Side-chain substitutions in an antibody Fv directed at a Rhizopus inhibitor I9 domain-containing protein

The target is an inhibitor I9 domain-containing protein from Rhizopus, and the sequence used may represent one domain of it. The site consists of strands and adjoining loops, where exposed hydrophobic side chains lie alongside acidic ones.

Target sequence: MRIYLLTAALLLLYATLVYADYKYILGLKSDATDEEYKTARKNIESMGGKVTYEFHSTMKAFAFIVPDNTIATKEQPAFVDFLEEDKTVHIYDK

Starting Fv: VH: QVQLVQSGAEVKKPGASVKVSCKASGYSFTSQYIHWVRQAPGQGLEWMGRINLLSGYTKYAPRLQDRVTMTRDTSTSTVYMELSSLRSEDTAVYYCARRLSLRTGIDYWGQGTTVTVSS VL: DVVMTQSPLSLPVTLGQPASISCKSSQSVLKYDDNDFLNWFQQRPGQSPRRLIYEASKRASGVPDRFSGSGSGTDFTLKISRVEAEDVGVYYCMQYNVYSLTFGQGTRLEIK

This is the structural model for those sequences.
């Protein structure tokens, strides 16, 4: 029974890691505080997101992945400048 | 098609202010940035700042932050750049420029607005 | 605080010959997903700038394939494989981060 529980936990962890993901970039206002930066990271993680890249410290932005696309509809805190979906498919000018 | 249409040329005296408009059309209004860049006669390009079209949030070049104000009117898809306390060295062509997404940089430029500051 | 330095500042070229423009930054330009955030623009006489290259090496739509961009980190190059009369103008590199833009001082290309 304990082996099956560990296996099931590993499969659930694996499923969340390889689940189809939506990529986003969240940018904070340039005057965002260190606490607001930490809050933004915590908010990403609390929704099941994983931060994949932190932009340079002077830019206060995160690239991250989430398991579902509901973040696009959520109201962001006042210290957020933008939330942009990061699509790998480029829109060409033609 | 994308268009950024700017207001016409201005002649100003030192100490005055100028307000240049930039009307965006030909694409879906989304979370996008308009940047302002100026070019003095015979000189290169100087970034002045940017504005988020949806939120109105701004960031200005440190050299200009005391004198520049950018605003937008979402109902008309128009952005404005106001530069105060004009000096002769502010004589330039002023461009608005679109940044469609983080990755692409500036993808389209307005036609430019000539501002001449002379006594 | 990033300074972009172009060389040469003036580039006379014979029609049909290649041209190469260097752009160096004082610190690494923003890199994300293995792409450097660097644009190249062309400004023909009396016109607004036009984007040639984004992400250091990607040609914008409608830009002839004789234009190519390369480089990474602090060193970038724009090449024109065979210069045509319509290529006369000033070429600018530009770094673009999340908030701000910084331009090189420009390279004036002329037909000699």
């Amino acid at each position: 029974m304990r082996i099956y529980l560990l296996t099931a936990a590993l499969l659930l962890l694996y499923a969340t890691l390889v689940y189809a993901d939506y990529k986003y970039i969240l940018g904070l206002k340039s005057d965002a505080t260190d606490e607001e930066y930490k809050t933004a990271r915590k908010n990403i993680e609390s929704m099941g997101g994983k931060v994949t890249y932190e932009f340079h410290s002077t830019m206060k932005a995160f690239a991250f992945i989430v398991p579902d696309n509901t973040i696009a509809t959520k109201e962001q805190p006042a210290f957020v400048d933008f939330l942009e979906e990061d699509k790998t498919v480029h829109i060409y000018d033609k | 098609q994308v268009q950024l249409v700017q207001s016409g040329a201005e002649v100003k005296k030192p100490g005055a202010s100028v307000k240049v408009s930039c009307k965006a059309s030909g694409y879906s209004f989304t979370s996008q940035y308009i940047h302002w860049v100026r070019q003095a006669p015979g000189q290169g390009l100087e970034w002045m700042g940017r504005i988020n079209l949806l939120s109105g949030y701004t960031k200005y070049a440190p050299r200009l932050q005391d004198r520049v104000t950018m605003t937008r009117d979402t109902s008309t898809s128009t952005v404005y750049m106001e530069l105060s306390s004009l000096r002769s060295e502010d004589t330039a062509v002023y461009y608005c420029a679109r940044r469609l997404s983080l990755r692409t940089g500036i993808d389209y430029w307005g036609q430019g607005t000539t501002v001449t500051v002379s006594s | 605080d990033v300074v972009m330095t172009q060389s040469p500042l003036s580039l006379p070229v014979t029609l049909g010959q290649p041209a190469s423009i260097s752009c160096k930054s004082s610190q690494s330009v923003l890199k994300y997903d293995d792409n450097d955030f660097l644009n190249w623009f062309q400004q023909r006489p009396g016109q607004s700038p036009r984007r040639l290259i984004y992400e250091a090496s990607k040609r914008a739509s409608g830009v002839p394939d004789r234009f190519s961009g390369s480089g990474s980190g602090t060193d970038f190059t724009l090449k024109i494989s065979r210069v045509e009369a319509e290529d006369v103008g000033v070429y600018y590199c530009m770094q673009y981060n999340v908030y701000s833009l910084t331009f090189g001082q420009g390279t004036r290309l002329e037909i000699k």

All structures described here are computed, and every gain, loss or lack of effect is likewise an estimate rather than a measurement. Numbering runs sequentially along each chain. Binder residues carry the label VH or VL, and unlabelled residues belong to the target.

In the starting complex, the VL loops and CDR-H3 cover Ile25, Tyr53, Phe55 and Met59, while CDR-H1 and CDR-H2 meet Asp81, Phe82 and the loop bearing Lys29 and Ser30. Each mutant is made from and compared with the reference, the best design so far.

1. VL Leu30Glu puts a charge on a CDR-L1 position that rests against Phe55 and Met59. The mutant matches the reference in silico and is not retained. The glutamate keeps both contacts and also reaches His56, so its methylene groups probably stand in for the leucine.

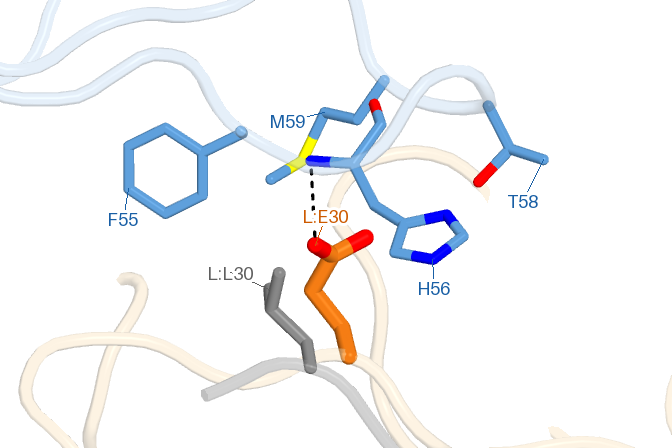
VL Leu30Glu is shown with the old side chain in gray, the new one in orange, and target Phe55, His56, Thr58 and Met59 in blue. Only one of the repeated predictions is pictured each time, with dashes for its possible hydrogen bonds; only those that persist from model to model count as bonds in the text.

2. VH Ser31Ile enlarges a CDR-H1 residue that only grazes Phe82. Computed performance is about the same, and the reference stands. The isoleucine finds no lasting partner. The pose shifts, with VH Arg103 gaining a hydrogen bond to Thr88 and VL Asn97 leaving Met59, changes that may offset each other.

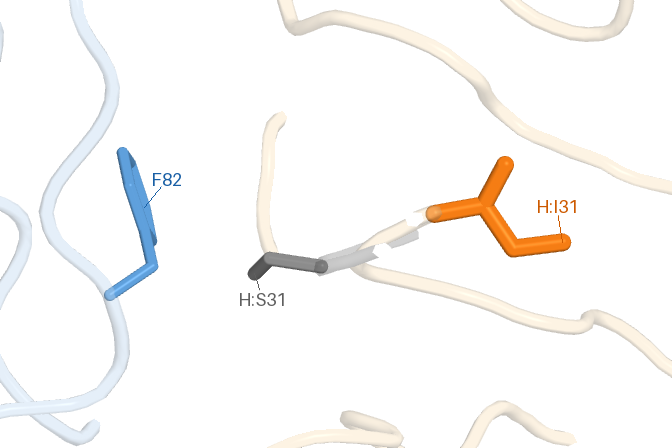
VH Ser31Ile is shown with target Phe82.

3. VL Asn97Asp turns an amide lying against Met59 into a carboxylate in CDR-L3. This mutant is level with the reference and is set aside. The aspartate still touches Met59, which suggests that the contact depends more on shape than on charge.

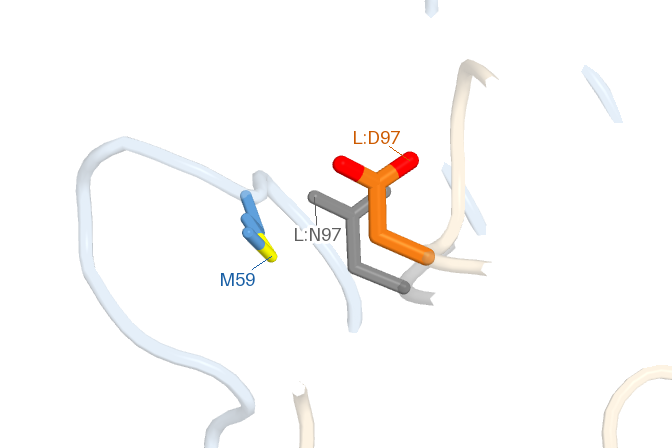
VL Asn97Asp appears beside target Met59.

4. VH Tyr57Leu replaces a CDR-H2 tyrosine that lies against Lys29 and Asp81 and hydrogen-bonds to the Ser30 backbone. The mutant underperforms in silico, so the tyrosine stays. Leucine preserves the packing but cannot form the hydrogen bond; the pose shifts and VL Asn97 loses Met59. The ring and its hydroxyl probably help fix the binder against this target loop.

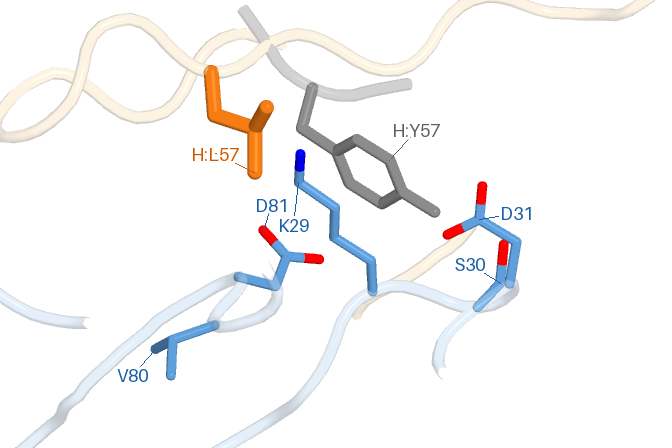
VH Tyr57Leu is drawn with target Lys29, Ser30, Asp31, Val80 and Asp81.

5. VL Val98Tyr introduces a ring where the CDR-L3 valine sits among Phe55, Met59, Ala61 and Phe82. The estimated effect is neutral, and the substitution is dropped. In a shifted pose, the tyrosine meets Met59, Asp81 and Phe82, while VH Leu102 gains Met59 and VL Asn97 loses it. The interface seems to absorb the bulk by rearranging.

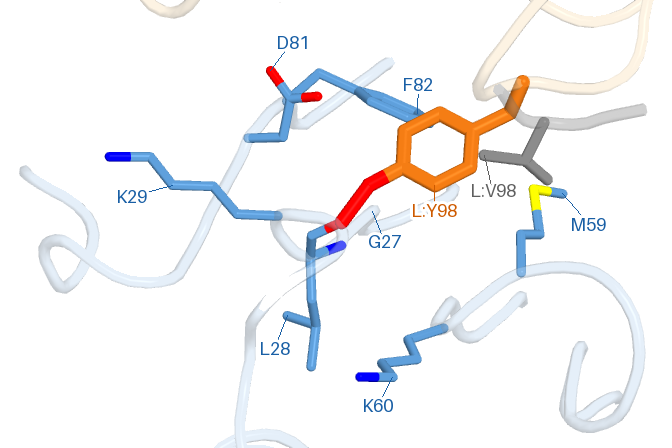
VL Val98Tyr is shown among target residues including Met59, Asp81 and Phe82.

6. VL Val98Ala trims the same valine, which touches Phe55, Met59, Ala61 and Phe82. This mutant outperforms the reference in silico and takes its place. Alanine retains only Phe82, but VH Leu102 now reaches Met59, and VL Asn97 moves from Met59 to Thr58. The backbone of VL Lys31 loses its hydrogen bond to Tyr53. A small residue may let the surrounding loops settle more comfortably, although the neutral tyrosine result argues against a simple size rule.

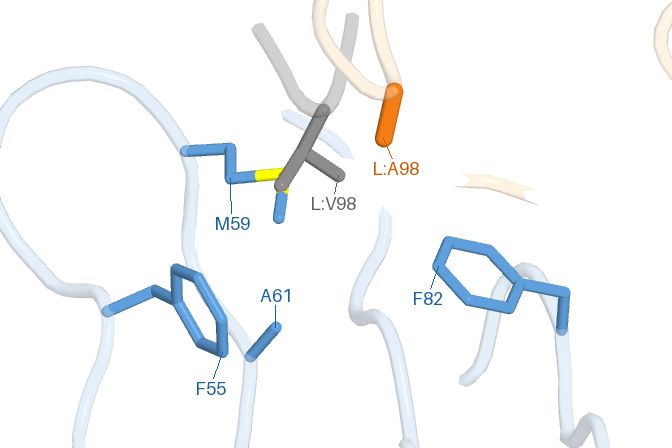
VL Val98Ala is shown with target Phe55, Met59, Ala61 and Phe82.

7. VH Asn52Val removes a CDR-H2 amide that hydrogen-bonds to both the backbone and the side chain of Asp81. In silico the mutant underperforms, and it is discarded. Valine leans on Phe82 instead, the pose shifts, and VH Tyr33 transfers its hydrogen bond from Asp81 to Glu84. The added nonpolar contact apparently cannot compensate for depriving Asp81 of these polar partners.

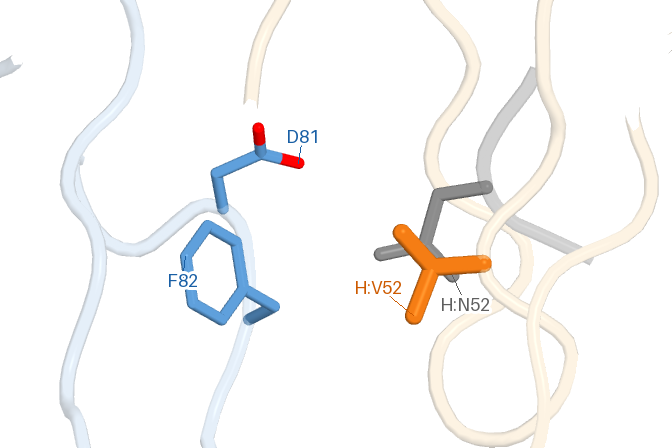
VH Asn52Val appears with target Asp81 and Phe82.

8. VH Tyr57Pro + VH Leu102Tyr + VL Leu30Met + VL Tyr99Val alters four loops together. In VH, the original tyrosine touches Lys29 and Asp81, and the leucine touches Ile25 and Met59 while its backbone bonds to Glu84. In VL, the leucine meets Phe55 and Met59, and the tyrosine lies against Lys29, Ser30 and Met59 and bonds to the backbones of Leu28 and Lys60. The combination underperforms by a wide margin in silico and is rejected. No reliable pose emerges, so new contacts cannot be described. Losing both tyrosines is a plausible cause, but no single substitution can be blamed.

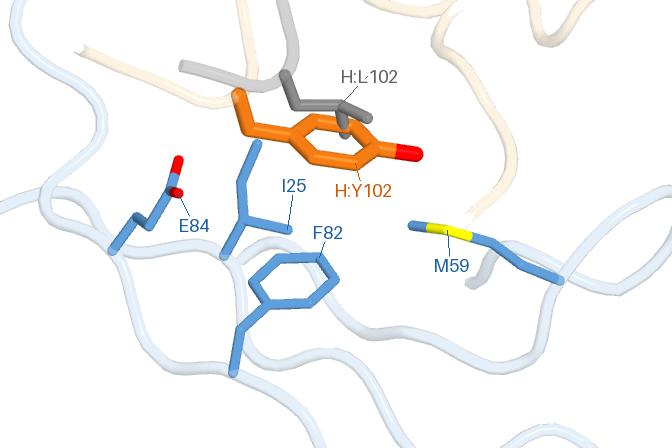
VH Leu102Tyr, one of the combined substitutions, is drawn with target Ile25, Met59, Phe82 and Glu84.

9. VH Ser55Asn lengthens a CDR-H2 residue that has no persistent contact with the target. The mutant performs on a par with the reference, which is kept. The asparagine hydrogen-bonds to the Asp81 backbone, a gain perhaps balanced by the cost of removing water from the amide.

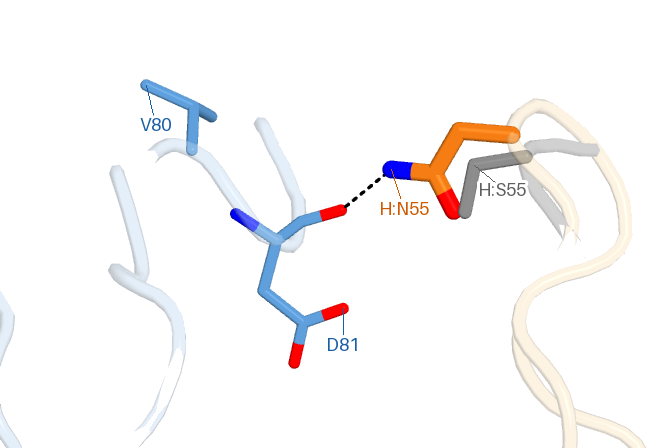
VH Ser55Asn is shown beside target Val80 and Asp81.

10. VH Leu102Phe changes the CDR-H3 leucine that contacts Ile25 and Met59 and bonds through its backbone to Glu84. There is no appreciable computed change, and leucine remains. Phenylalanine keeps these interactions and adds Phe55 and Phe82; elsewhere VL Tyr32 gains Ile25 and VL Asn97 loses Thr58. The patch seems to accept either hydrophobic residue without rewarding the broader coverage.

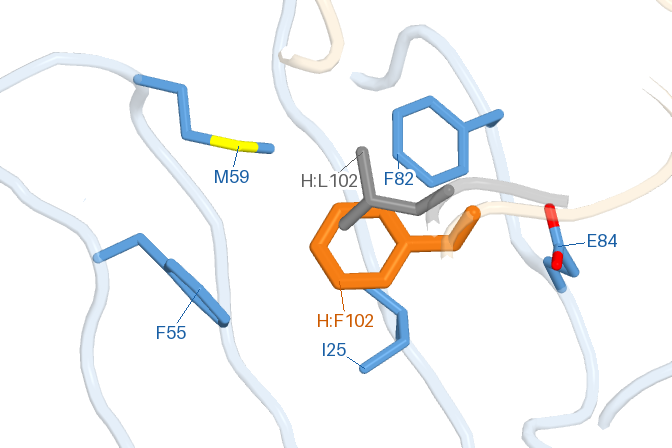
VH Leu102Phe appears among target Ile25, Phe55, Met59, Phe82 and Glu84.

11. VH Tyr33Ile replaces a CDR-H1 tyrosine that hydrogen-bonds to Asp81 and presses against it and Phe82. Outperforming in silico, the mutant becomes the reference. Isoleucine keeps only the Phe82 contact, so the contacts alone do not explain the gain. Possibly Asp81 is already well served by VH Arg50 and VH Asn52, and a compact aliphatic group fits more easily beside them.

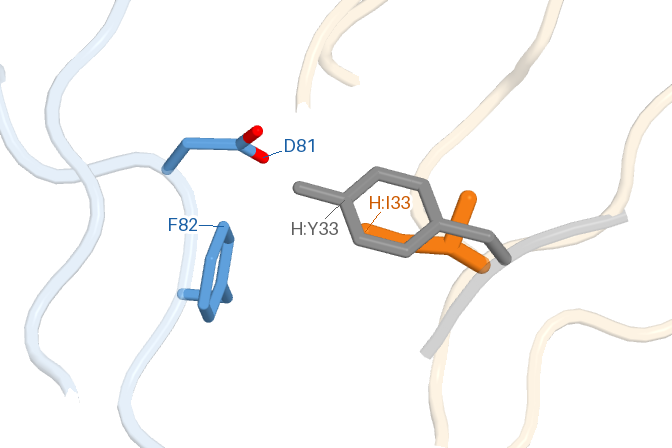
VH Tyr33Ile is drawn with target Asp81 and Phe82.

12. VL Asp33Glu extends a CDR-L1 carboxylate that just brushes Thr88. The result is neutral and is not carried forward. Glutamate forms a salt bridge with Lys23 but approaches the similarly charged Asp86. VH Arg103 also comes near Lys23, and VL Tyr32 loses its hydrogen bond to Asp86. The favorable and unfavorable changes probably cancel.

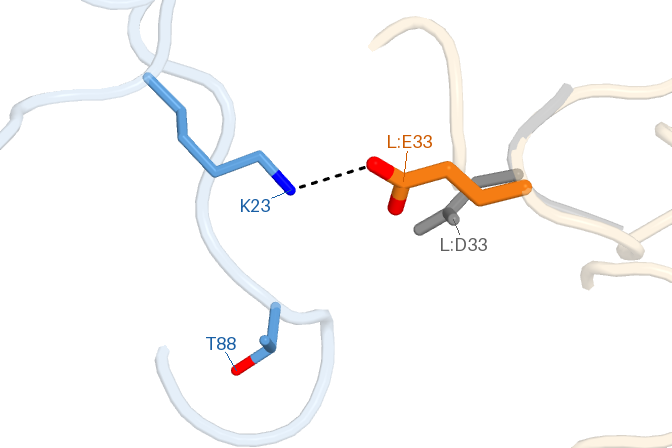
VL Asp33Glu is shown with target Lys23 and Thr88.

13. VH Gln32Tyr + VL Asn97Leu + VL Ala98Val + VL Tyr99Asp chiefly remodels CDR-L3. Beforehand, the glutamine has no stable target contact, the asparagine touches Thr58, and the alanine touches Met59 and Phe82. The tyrosine bonds to the Leu28 and Lys60 backbones and lies along Lys29, Ser30 and Met59. This mutant underperforms in silico, leaving the reference in place. In the shifted pose, VH Tyr32 makes no lasting contact, VL Leu97 and VL Val98 meet Thr58, and VH Lys59 loses Ser30. VL Asp99 keeps none of the tyrosine's interactions and sits near Asp81. That loss and the charge repulsion are likely contributors, although their effect is not isolated.

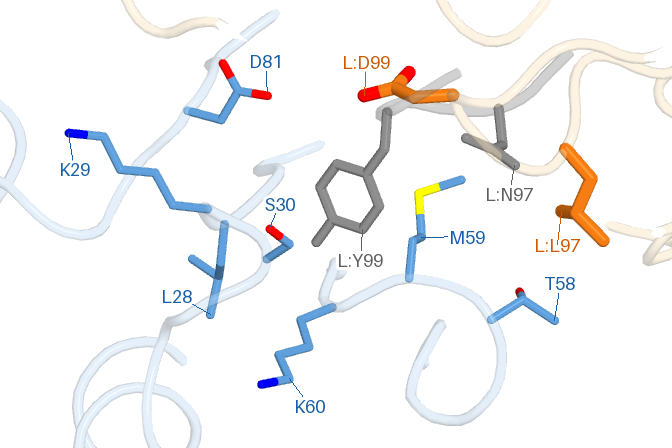
VL Tyr99Asp and VL Asn97Leu are drawn with target Leu28, Lys29, Ser30, Thr58, Met59, Lys60 and Asp81.

14. VL Ser61Arg replaces a CDR-L2 serine that touches Asp93 and hydrogen-bonds to its backbone. The mutant ties with the reference in silico and is not adopted. Arginine stays against Asp93 with neither the hydrogen bond nor a salt bridge, suggesting that this contact near the end of the target chain matters little.

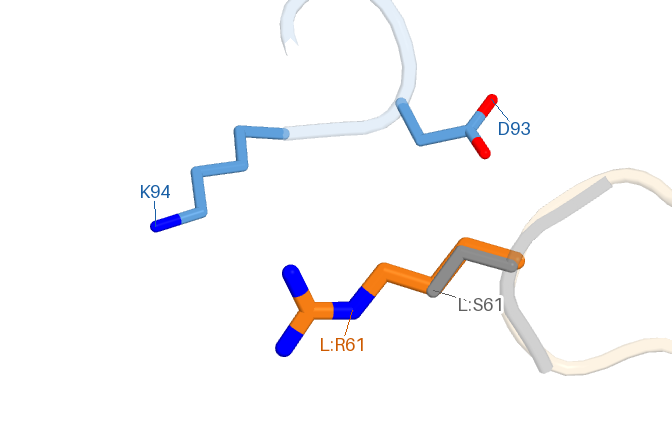
VL Ser61Arg appears beside target Asp93 and Lys94.

15. VH Leu54Arg places a positive charge at a CDR-H2 position with no regular target partner. Estimated performance hardly moves, and the reference is retained. The arginine only skims Ala72, so its charge presumably has nothing to pair with.

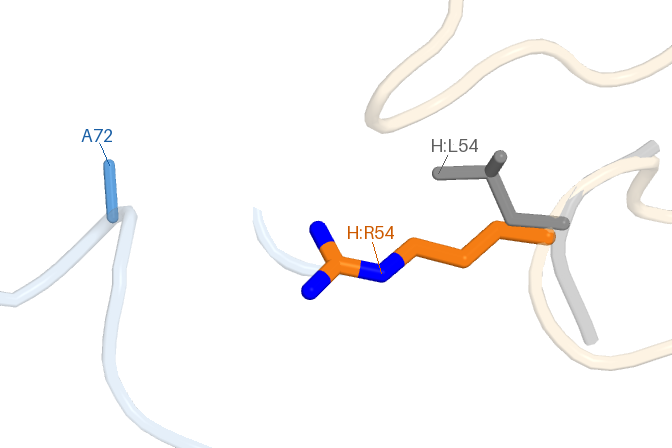
VH Leu54Arg is shown with target Ala72.

16. VH Gln32Lys alters a CDR-H1 glutamine that makes no sustained contact with the target. The mutant is comparable to the reference and is set aside. Lysine is equally unengaged. Elsewhere, VH Thr104 and VL Tyr54 gain Val89 while VH Arg103 loses its packing against Thr88, apparently an exchange of little consequence.

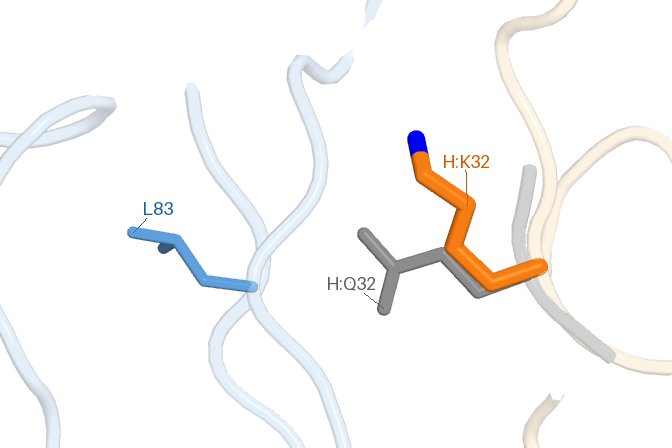
VH Gln32Lys is drawn with target Leu83.

17. VH Leu53Pro + VH Ser55Asn + VL Tyr32Met + VL Asn97Asp spans CDR-H2, CDR-L1 and CDR-L3. The leucine has no stable contact, the serine grazes Asp81, and the asparagine touches Thr58. The tyrosine lies against Tyr53, Phe55 and Ala63 and hydrogen-bonds to Asp86. The combination outperforms the reference in silico and replaces it. VH Pro53 remains unengaged, VH Asn55 bonds to the Val80 and Asp81 backbones, VL Met32 meets Ile25, Tyr53 and Phe55, and VL Asp97 touches Thr58 and Met59. In addition, VH Arg99 and VH Leu102 gain Phe82, and VL Leu30 gains Thr58. Flexible methionine may suit the hydrophobic strands, and proline may stiffen CDR-H2, but neither is tested alone. The other two substitutions are individually neutral on earlier references, so the credit belongs to the set.

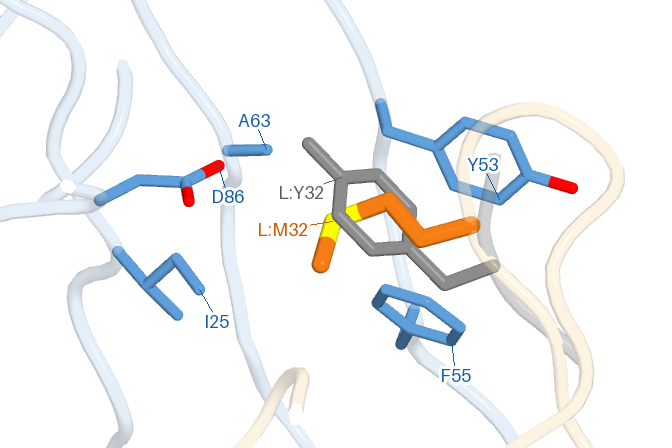
VL Tyr32Met, one of the combined substitutions, is shown with target Ile25, Tyr53, Phe55, Ala63 and Asp86.

Mutant 17 is the best design overall, carrying VH Tyr33Ile + VH Leu53Pro + VH Ser55Asn + VL Tyr32Met + VL Asn97Asp + VL Val98Ala. It far outperforms the starting Fv in silico, and its interface is predicted with confidence.

Final Fv: VH: QVQLVQSGAEVKKPGASVKVSCKASGYSFTSQIIHWVRQAPGQGLEWMGRINPLNGYTKYAPRLQDRVTMTRDTSTSTVYMELSSLRSEDTAVYYCARRLSLRTGIDYWGQGTTVTVSS VL: DVVMTQSPLSLPVTLGQPASISCKSSQSVLKMDDNDFLNWFQQRPGQSPRRLIYEASKRASGVPDRFSGSGSGTDFTLKISRVEAEDVGVYYCMQYDAYSLTFGQGTRLEIK

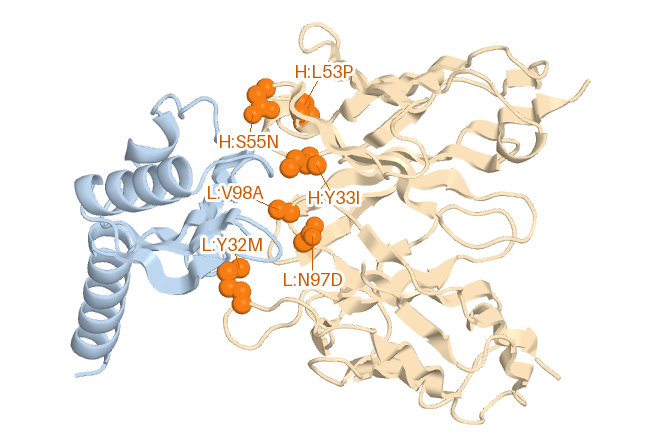
The final complex is shown with the target in pale blue, the binder in pale orange, and side chains that differ from the start as orange spheres.

Against this target, the predictions favor nonpolar cover for the hydrophobic patch and well-placed polar groups around it. VH Leu102, VL Leu30 and VL Met32 together cover Ile25, Tyr53, Phe55 and Met59, with some latitude: phenylalanine is tolerated at VH 102 and glutamate at VL 30. Near Phe82, compact residues are preferred, isoleucine at VH 33 and alanine at VL 98 being the only substitutions shown to help on their own.

On the polar side, the favored arrangement holds Asp81 with VH Arg50 and the amides of VH Asn52 and VH Asn55, and pairs Glu84 and Asp86 with VH Arg99 and VH Arg103. Tyrosines at VH 57 and VL 99 supply both packing and hydrogen bonds to the target backbone. The predictions argue against aliphatic replacements at VH 52 and VH 57 and, on the weaker evidence of combined mutants, against removing VL Tyr99 or placing an acid beside Asp81. Extra bulk or charge at the rim of the site brings no predicted benefit by itself.